Designing a minibinder for a tick nucleoredoxin-like protein

The starting design is a 63-residue minibinder with this sequence: MPPPPPIIIILVRNAESAEERKRLLRRFIRLLRKRADLSNIRIFVGRYTDDDDEDKDIFEILV

Its target is nucleoredoxin-like protein 2 isoform X3 from Dermacentor, or possibly one domain of it: MADIFKGKSLIKKDGKSFPAEPVLRDKQLICLYFAAQWCPPCRMFTPVLANVYKDAKEDNLAIEVVFISADRNKQDMLNYMRTSHGDWYGLPFDDPLQRRTALPAAGASRGGYSR

The binder's first strand pairs with the target's backbone from Gln28 to Phe34. Its helix lies against the target's helix around Val52, its proline-rich tip meets the target's Trp38 to Cys42, and a later loop reaches the target's N-terminus. All structures and outcomes here come from computer predictions, with nothing measured in a lab.

Problem: Binder Pro6 rests on the target's Pro41, Cys42 and Phe45, while binder Glu60 grazes its Ser109 and Arg110. What does P6T/E60L do?

Solution: Predicted binding is reduced. Thr6 touches the target's Tyr33 and Phe45 but leaves Pro41 and Cys42, and Leu60 makes no lasting contact. Proline's ring may suit this nonpolar patch better, though either edit could be responsible.

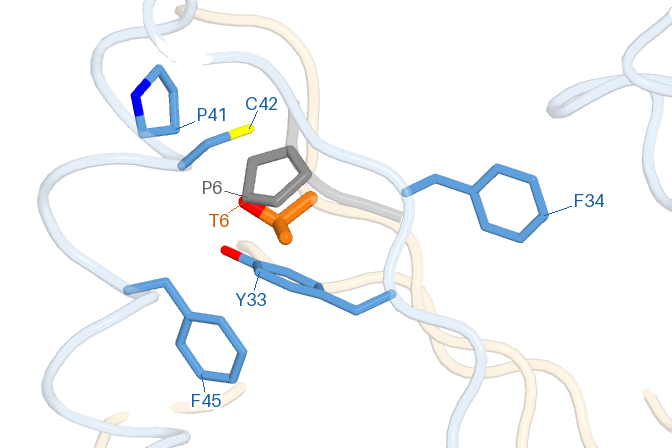
P6T beside the target's Tyr33, Pro41, Cys42 and Phe45, with the old side chain gray, the new one orange and target residues blue. These views use one predicted model apiece and draw its polar contacts as dashes; the text counts only contacts that most of the models share.

Problem: Binder Pro3 lies against the target's Trp38, Cys39 and Pro40, and binder Ile9 against its Leu32 and Phe34. How does P3L/I9F fare?

Solution: Predicted binding is essentially unchanged. Leu3 leaves its patch, but binder Pro5 picks up the target's Trp38 and Cys39, perhaps compensating. Phe9 keeps the backbone hydrogen bond to the target's Leu32 and trades Phe34 for Leu103 and Pro104.

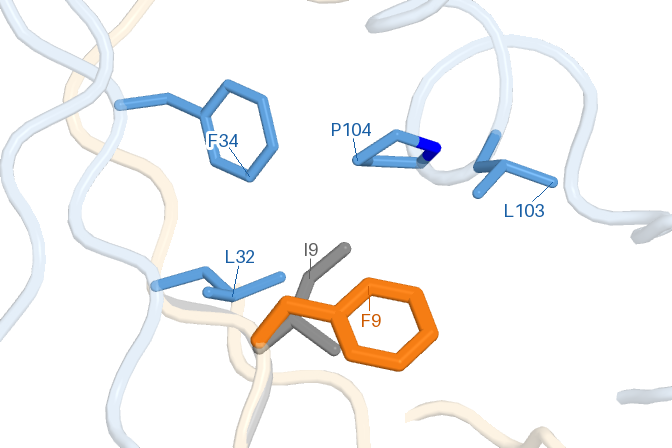
I9F with the target's Leu32, Phe34, Leu103 and Pro104.

Problem: Binder Arg27 forms a salt bridge with the target's Asp59 and touches Leu61, while binder Asp52 brushes the target's Asp3. What follows from R27Y/D52K?

Solution: Computed binding stays about level. Tyr27 hydrogen-bonds to Asp59 and still meets Leu61, and Lys52 rests on Asp3. A long polar side chain can apparently stand in for the salt bridge.

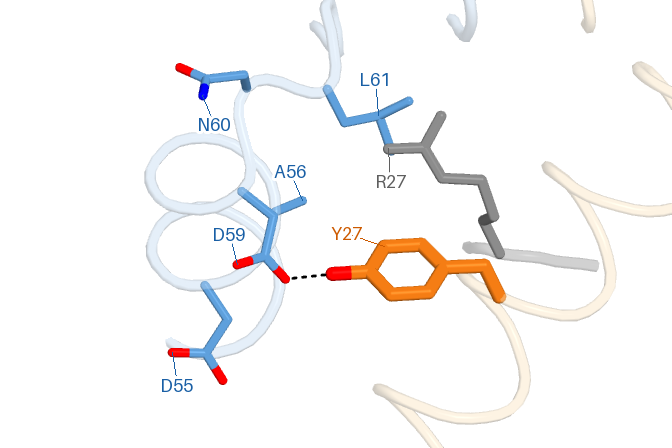
R27Y near the target's Asp59 and Leu61.

Problem: Binder Ile7 touches the target's Phe34 and Pro104, and binder Tyr48 sits among its Met1, Ala2, Phe5 and Ile30. What happens with I7D/Y48E?

Solution: Predicted affinity hardly moves. The binder shifts and Glu48 gives up nearly all the tyrosine's contacts, while Asp7 keeps the backbone bond to the target's Phe34. That pairing may matter more than either original side chain.

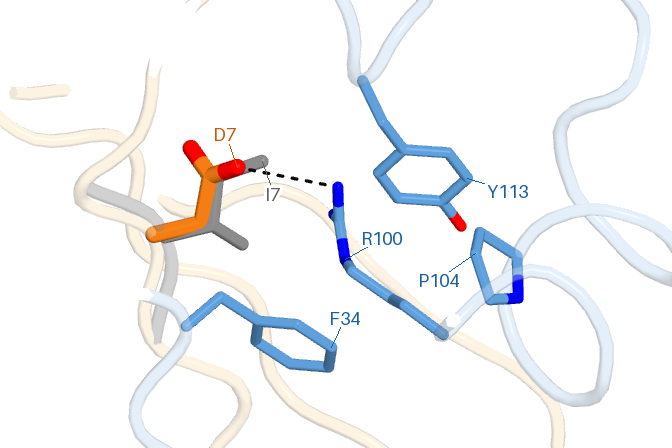
I7D with the target's Phe34 and Pro104.

Problem: Binder Ile8 contacts the target's Cys31 and Phe45, and binder Leu11 its Leu32. How does shortening both with I8V/L11V turn out?

Solution: The variant comes out behind in the prediction. Val8 swaps the target's Cys31 for Tyr33, and Val11 keeps only its backbone bond to the target's Ile30. One or both valines are probably too short to fill the space beside the strand.

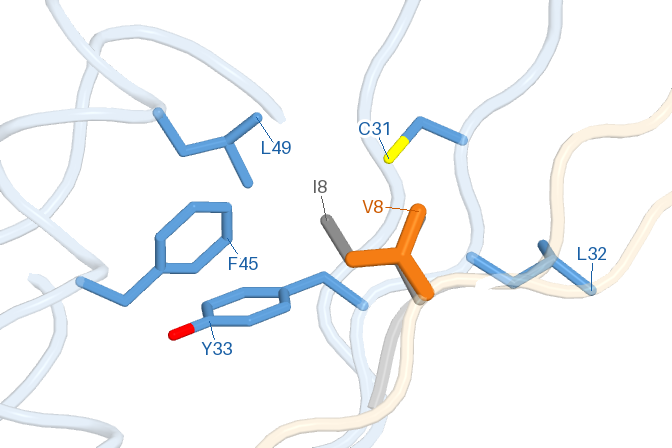
I8V among the target's Cys31, Tyr33 and Phe45.

Problem: On the binder's helix, Leu31 meets the target's Asp55 and Ala56, and Leu32 meets its Phe45 and Val52. What is the effect of L31R/L32F?

Solution: Computed binding goes down. Yet Arg31 adds a salt bridge to the target's Asp59, and Phe32 reaches its Leu49. Binder Ile8 and Arg27 lose hold of the target's Cys31 and Leu61, respectively, so the extra bulk may disturb the fit nearby.

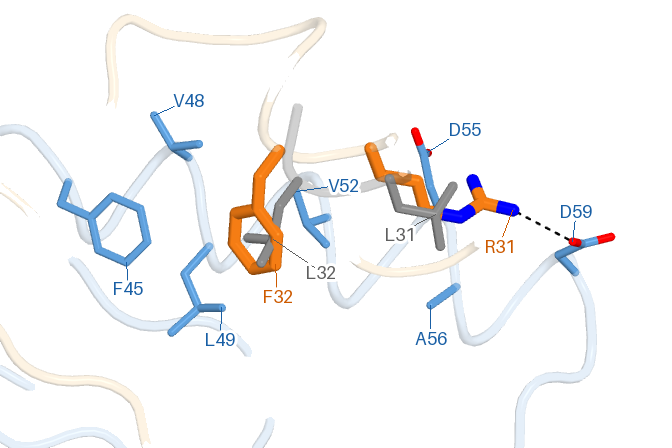
L31R and L32F facing the target's Phe45, Leu49, Val52, Asp55 and Asp59.

Problem: Binder Ile9 lies on the target's Leu32 and Phe34, and binder Leu24 on its Gln28. Where does I9V/L24F lead?

Solution: Predicted binding is much the same. Val9 retains the isoleucine's contacts and adds the target's Pro104, while Phe24 extends to its Leu29 and Leu61. Both sites seem to tolerate a change in size.

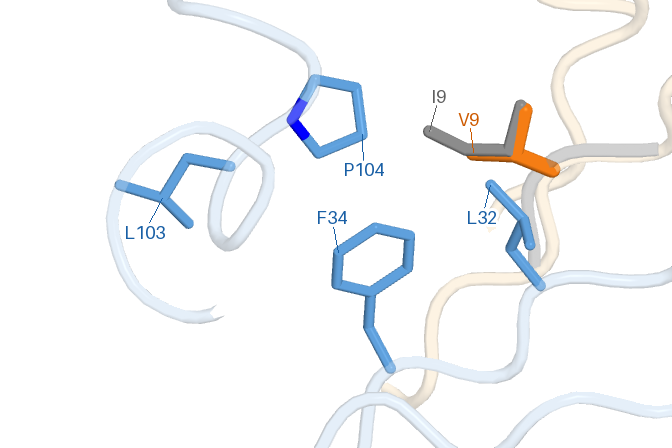
I9V with the target's Leu32, Phe34 and Pro104.

Problem: Binder Lys56 has no regular partner on the target, and binder Phe59 only skims the target's Ser109 and Gly111. What does K56E/F59Y bring?

Solution: The variant ties with the running best in the prediction. Glu56 stays free and Tyr59 only skims Ser109, so the reversed charge and added hydroxyl probably have little to act on.

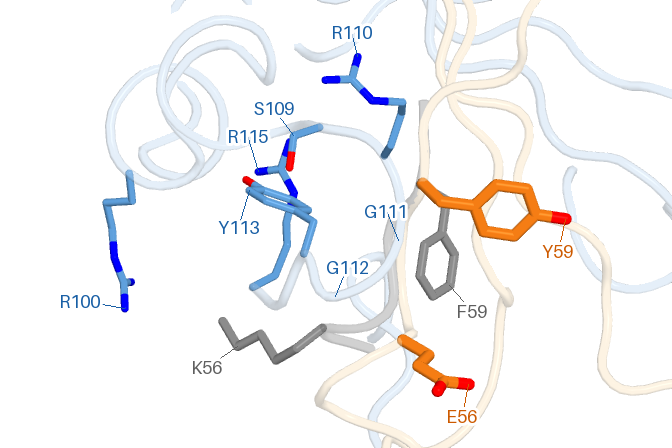
F59Y and K56E with the target's Ser109, Arg110 and Gly111.

Problem: Binder Ile9 touches the target's Leu32 and Phe34, and the binder's own Leu32 touches the target's Phe45 and Val52. What comes of I9E/L32D?

Solution: Predicted affinity decreases sharply. Glu9 keeps its backbone bond, but its side chain moves to the target's Leu103, and binder Asp32 loses steady contact altogether. Charged groups are costly to bury against nonpolar surfaces, which probably explains the drop, though the share of each edit is unknown.

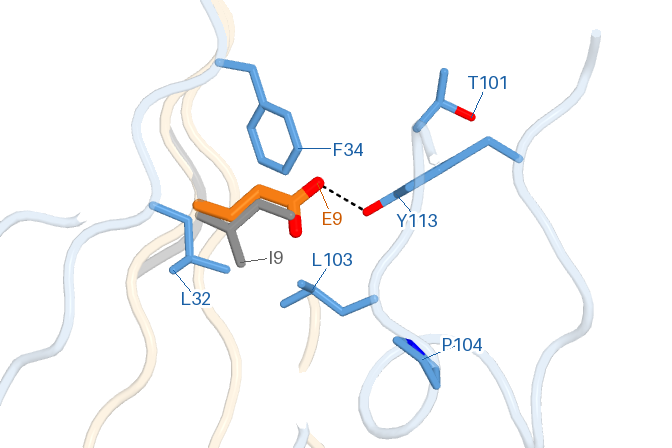
I9E near the target's Leu32, Phe34 and Leu103.

Problem: Binder Val12 rests on the target's Leu29, and binder Phe44 is just within reach of its Pro104. How does V12K/F44W compare?

Solution: The pair is predicted to weaken binding. Lys12 still touches Leu29 and Trp44 meets the target's Arg110, so the contacts offer no clear explanation.

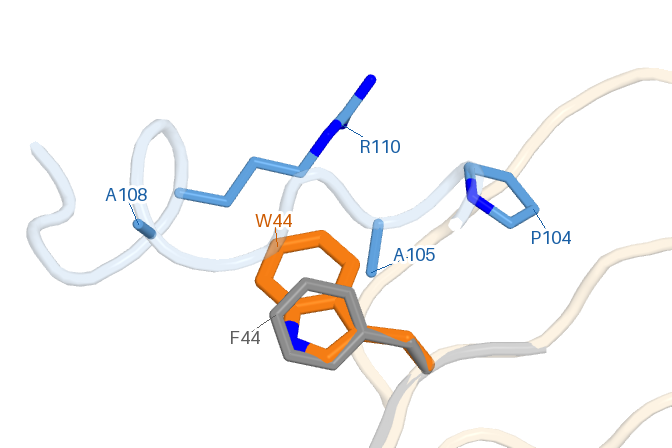
F44W with the target's Pro104 and Arg110.

Problem: Binder Arg27 bonds with the target's Asp59 and touches Leu61, while binder Glu60 grazes the target's Ser109 and Arg110. What about R27S/E60D?

Solution: Predicted binding is reduced. Ser27 keeps Leu61 but loses Asp59, and Asp60 has no stable contact. Since tyrosine reaches Asp59 and is tolerated, serine may simply be too short. However, both variants that replace Glu60 fall behind, so that edit may also count.

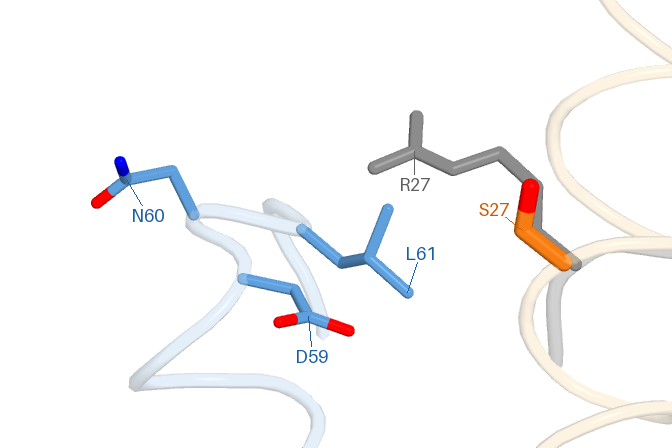
R27S beside the target's Asp59 and Leu61.

Problem: Binder Ile41 touches the target's Phe45, and binder Asp52 brushes its Asp3. What does I41L/D52R do?

Solution: Computed binding holds roughly steady. Leu41 preserves the Phe45 contact, as might be expected of a similar nonpolar side chain, and Arg52 finds no lasting partner.

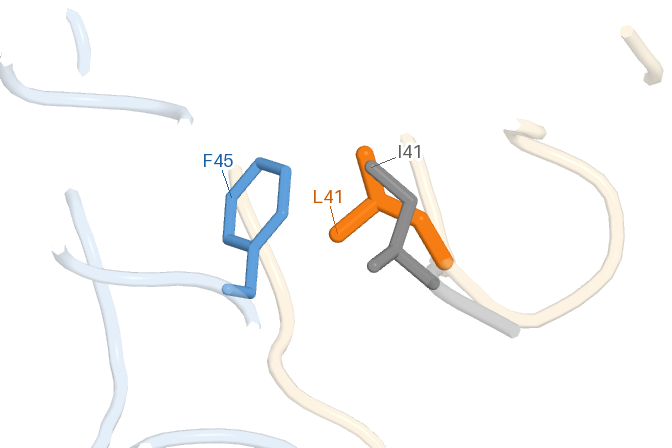
I41L with the target's Phe45.

Problem: Binder Ile9 contacts the target's Leu32 and Phe34, whereas binder Lys56 has no steady contact. How does I9L/K56R fare?

Solution: Predicted affinity is about unchanged. Leu9 loses Phe34 but keeps its packing and backbone bond with Leu32, which seem sufficient. Arg56 remains unengaged.

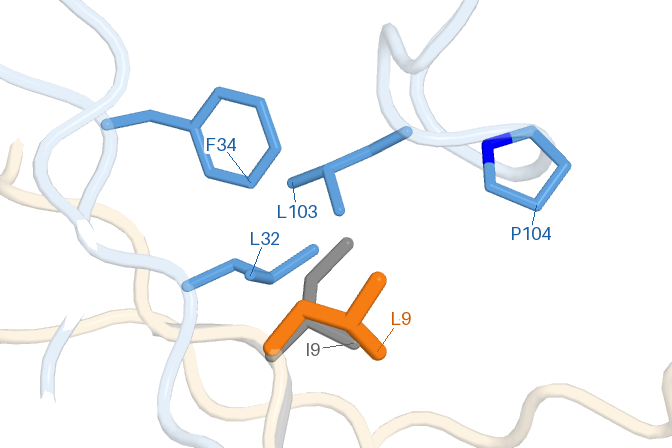
I9L with the target's Leu32 and Phe34.

Problem: Binder Ile8 sits against the target's Cys31 and Phe45. Binder Tyr48 touches the target's Met1, Ala2, Phe5 and Ile30, hydrogen-bonding to the Ala2 backbone. What follows from I8D/Y48F?

Solution: Computed binding goes down steeply. The binder shifts, Asp8 is left with only glancing contacts, and Phe48 moves to the target's Ile4 and Leu32. Because an earlier variant tolerates losing Tyr48, the likelier cause is a charge at the nonpolar site of Ile8.

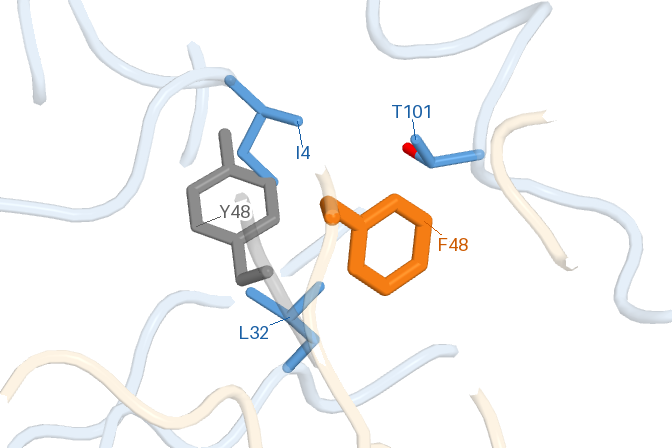
Y48F near the target's Ile4 and Leu32, with the old binder laid onto the new pose.

Problem: Binder Ile9 packs against the target's Leu32 and Phe34, and binder Ile61 has no consistent contact. What is the effect of I9A/I61V?

Solution: The prediction shows little difference. Even Ala9 touches Leu32 and keeps the backbone bond, while Val61 stays clear of the target. Position 9 appears to depend more on its backbone than on side-chain size.

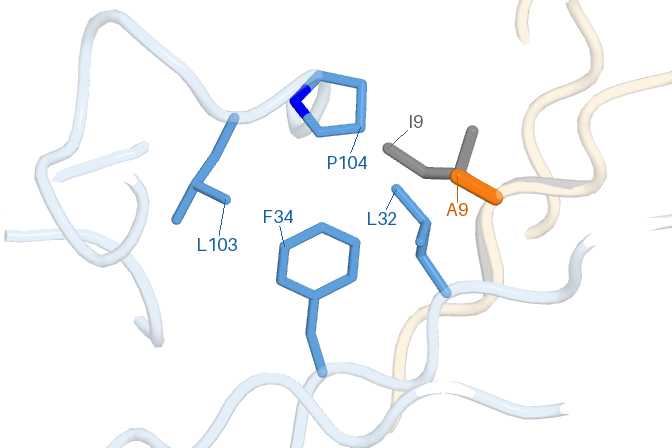
I9A with the target's Leu32 and Phe34.

Problem: Binder Pro3 lies against the target's Trp38, Cys39 and Pro40, and binder Leu24 against its Gln28. How does P3F/L24I turn out?

Solution: Predicted binding is improved, and this variant becomes the running best. Phe3 covers the target's Trp38, Pro40 and Pro41, Ile24 meets its Leu29, and binder Pro4 reaches its Tyr113. Aromatic rings stack well on tryptophan and proline, which may explain why Phe3 stays where Leu3 did not, but Ile24 could also contribute to the gain.

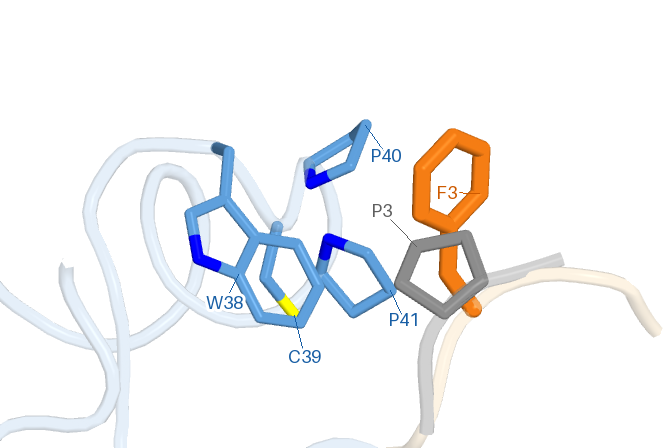
P3F against the target's Trp38, Pro40 and Pro41.

Problem: In the new running best, binder Thr49 lightly touches the target's Met1 and Ala2, and binder Asp52 has no firm contact. What happens with T49P/D52P?

Solution: Predicted affinity increases, and both edits are carried forward. Pro49 rests on the target's Ala2 and Asp3, and Pro52 on its Lys6. Binder Asp55 and Lys56 gain hydrogen bonds to the backbone of the target's Ala2 and Met1, respectively. Proline restricts the backbone, so one or both may hold the loop in a suitable shape. Lysine and arginine at 52 brought no gain, suggesting that removing the acid is not enough.

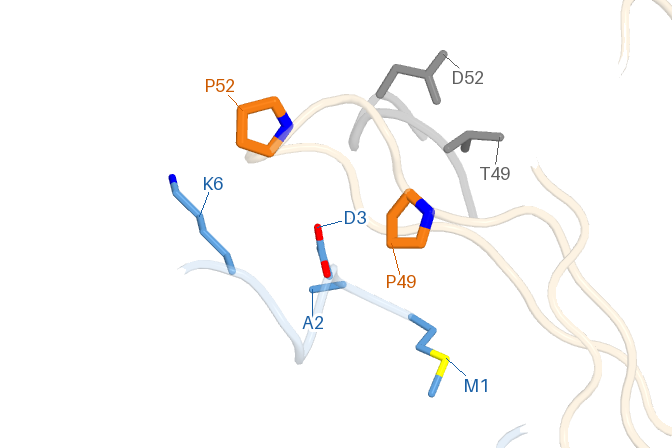
T49P and D52P with the target's Met1, Ala2, Asp3 and Lys6.

Problem: Binder Leu25 makes no steady target contact, while binder Arg35 touches the target's Asn51 and Val52 and forms a salt bridge with its Asp55. What does L25I/R35H do?

Solution: It comes out behind the running best in the prediction. His35 keeps the packing but offers Asp55 a hydrogen bond in place of the salt bridge. The lost charge pairing is a plausible cause, although Ile25, still away from the target, could affect the binder's helix.

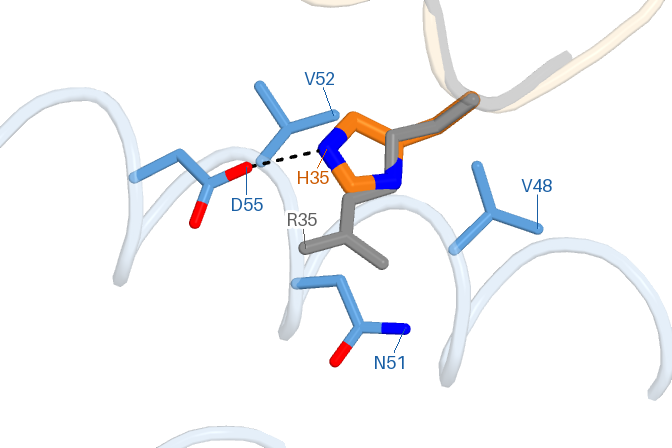
R35H with the target's Asn51, Val52 and Asp55.

Problem: Binder Ile10 touches the target's Leu29. Binder Arg13 lies on the target's Arg25 and hydrogen-bonds to the backbone of its Leu24 and Gln28. How does I10T/R13K compare?

Solution: These edits are predicted to weaken binding. Thr10 still meets Leu29, and Lys13 keeps the Gln28 bond but switches its other bond from Leu24 to Arg25. Arginine's broad hydrogen-bonding head may fit this turn better, or threonine may be too polar for Leu29.

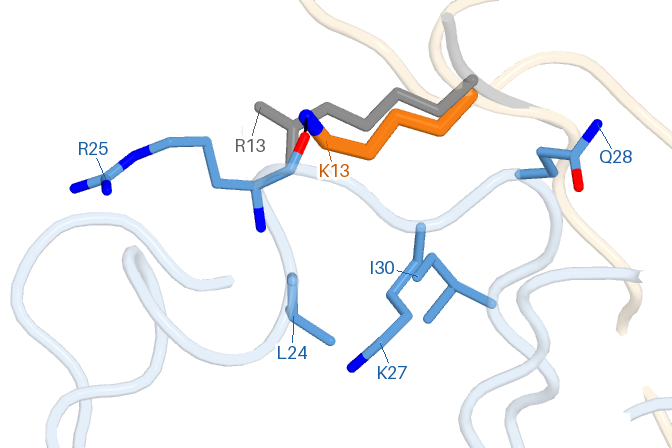
R13K with the target's Leu24, Arg25, Gln28 and Ile30.

The best design overall carries P3F/L24I/T49P/D52P and comes out far ahead of the start in predicted binding, with a confidently modelled interface. Its sequence is: MPFPPPIIIILVRNAESAEERKRILRRFIRLLRKRADLSNIRIFVGRYPDDPDEDKDIFEILV

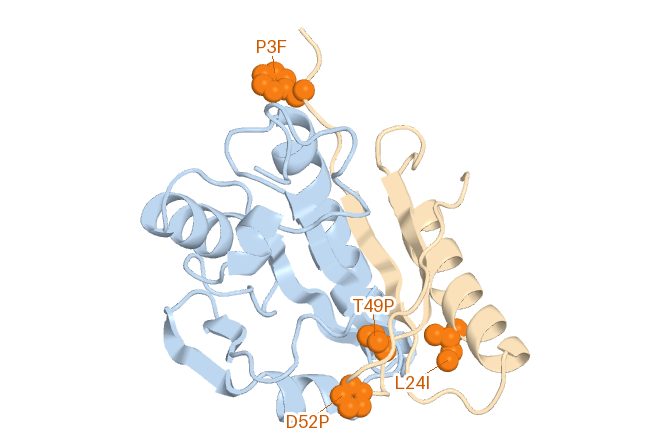
The final complex, with the target pale blue, the binder pale orange and the side chains that differ from the start as orange spheres.

The predictions favor a binder that pairs a strand with this target's backbone, through binder positions 7, 9, 11 and 13, and lays nonpolar side chains beside it. That means keeping binder Ile8 against the target's Cys31 and binder Leu32 against its Val52, with Phe28 and Leu11 nearby. Position 9 accepts nonpolar residues from alanine to phenylalanine. Long polar side chains suit the margins: binder Arg35 for the target's Asp55, arginine or tyrosine at 27 for its Asp59, and Arg13 for the backbone near its Leu24.

The predicted gains come with Phe3 and Ile24 together, which meet the target's Trp38 patch and Leu29, and with Pro49 and Pro52 together, at its N-terminus. Above all, the predictions argue against acids at binder position 8 or at 9 and 32 together. They also disfavor shortening 8 and 11, enlarging 31 and 32, and probably replacing Pro6 or Glu60. Because every edit comes paired with another, advice on any single position remains an inference.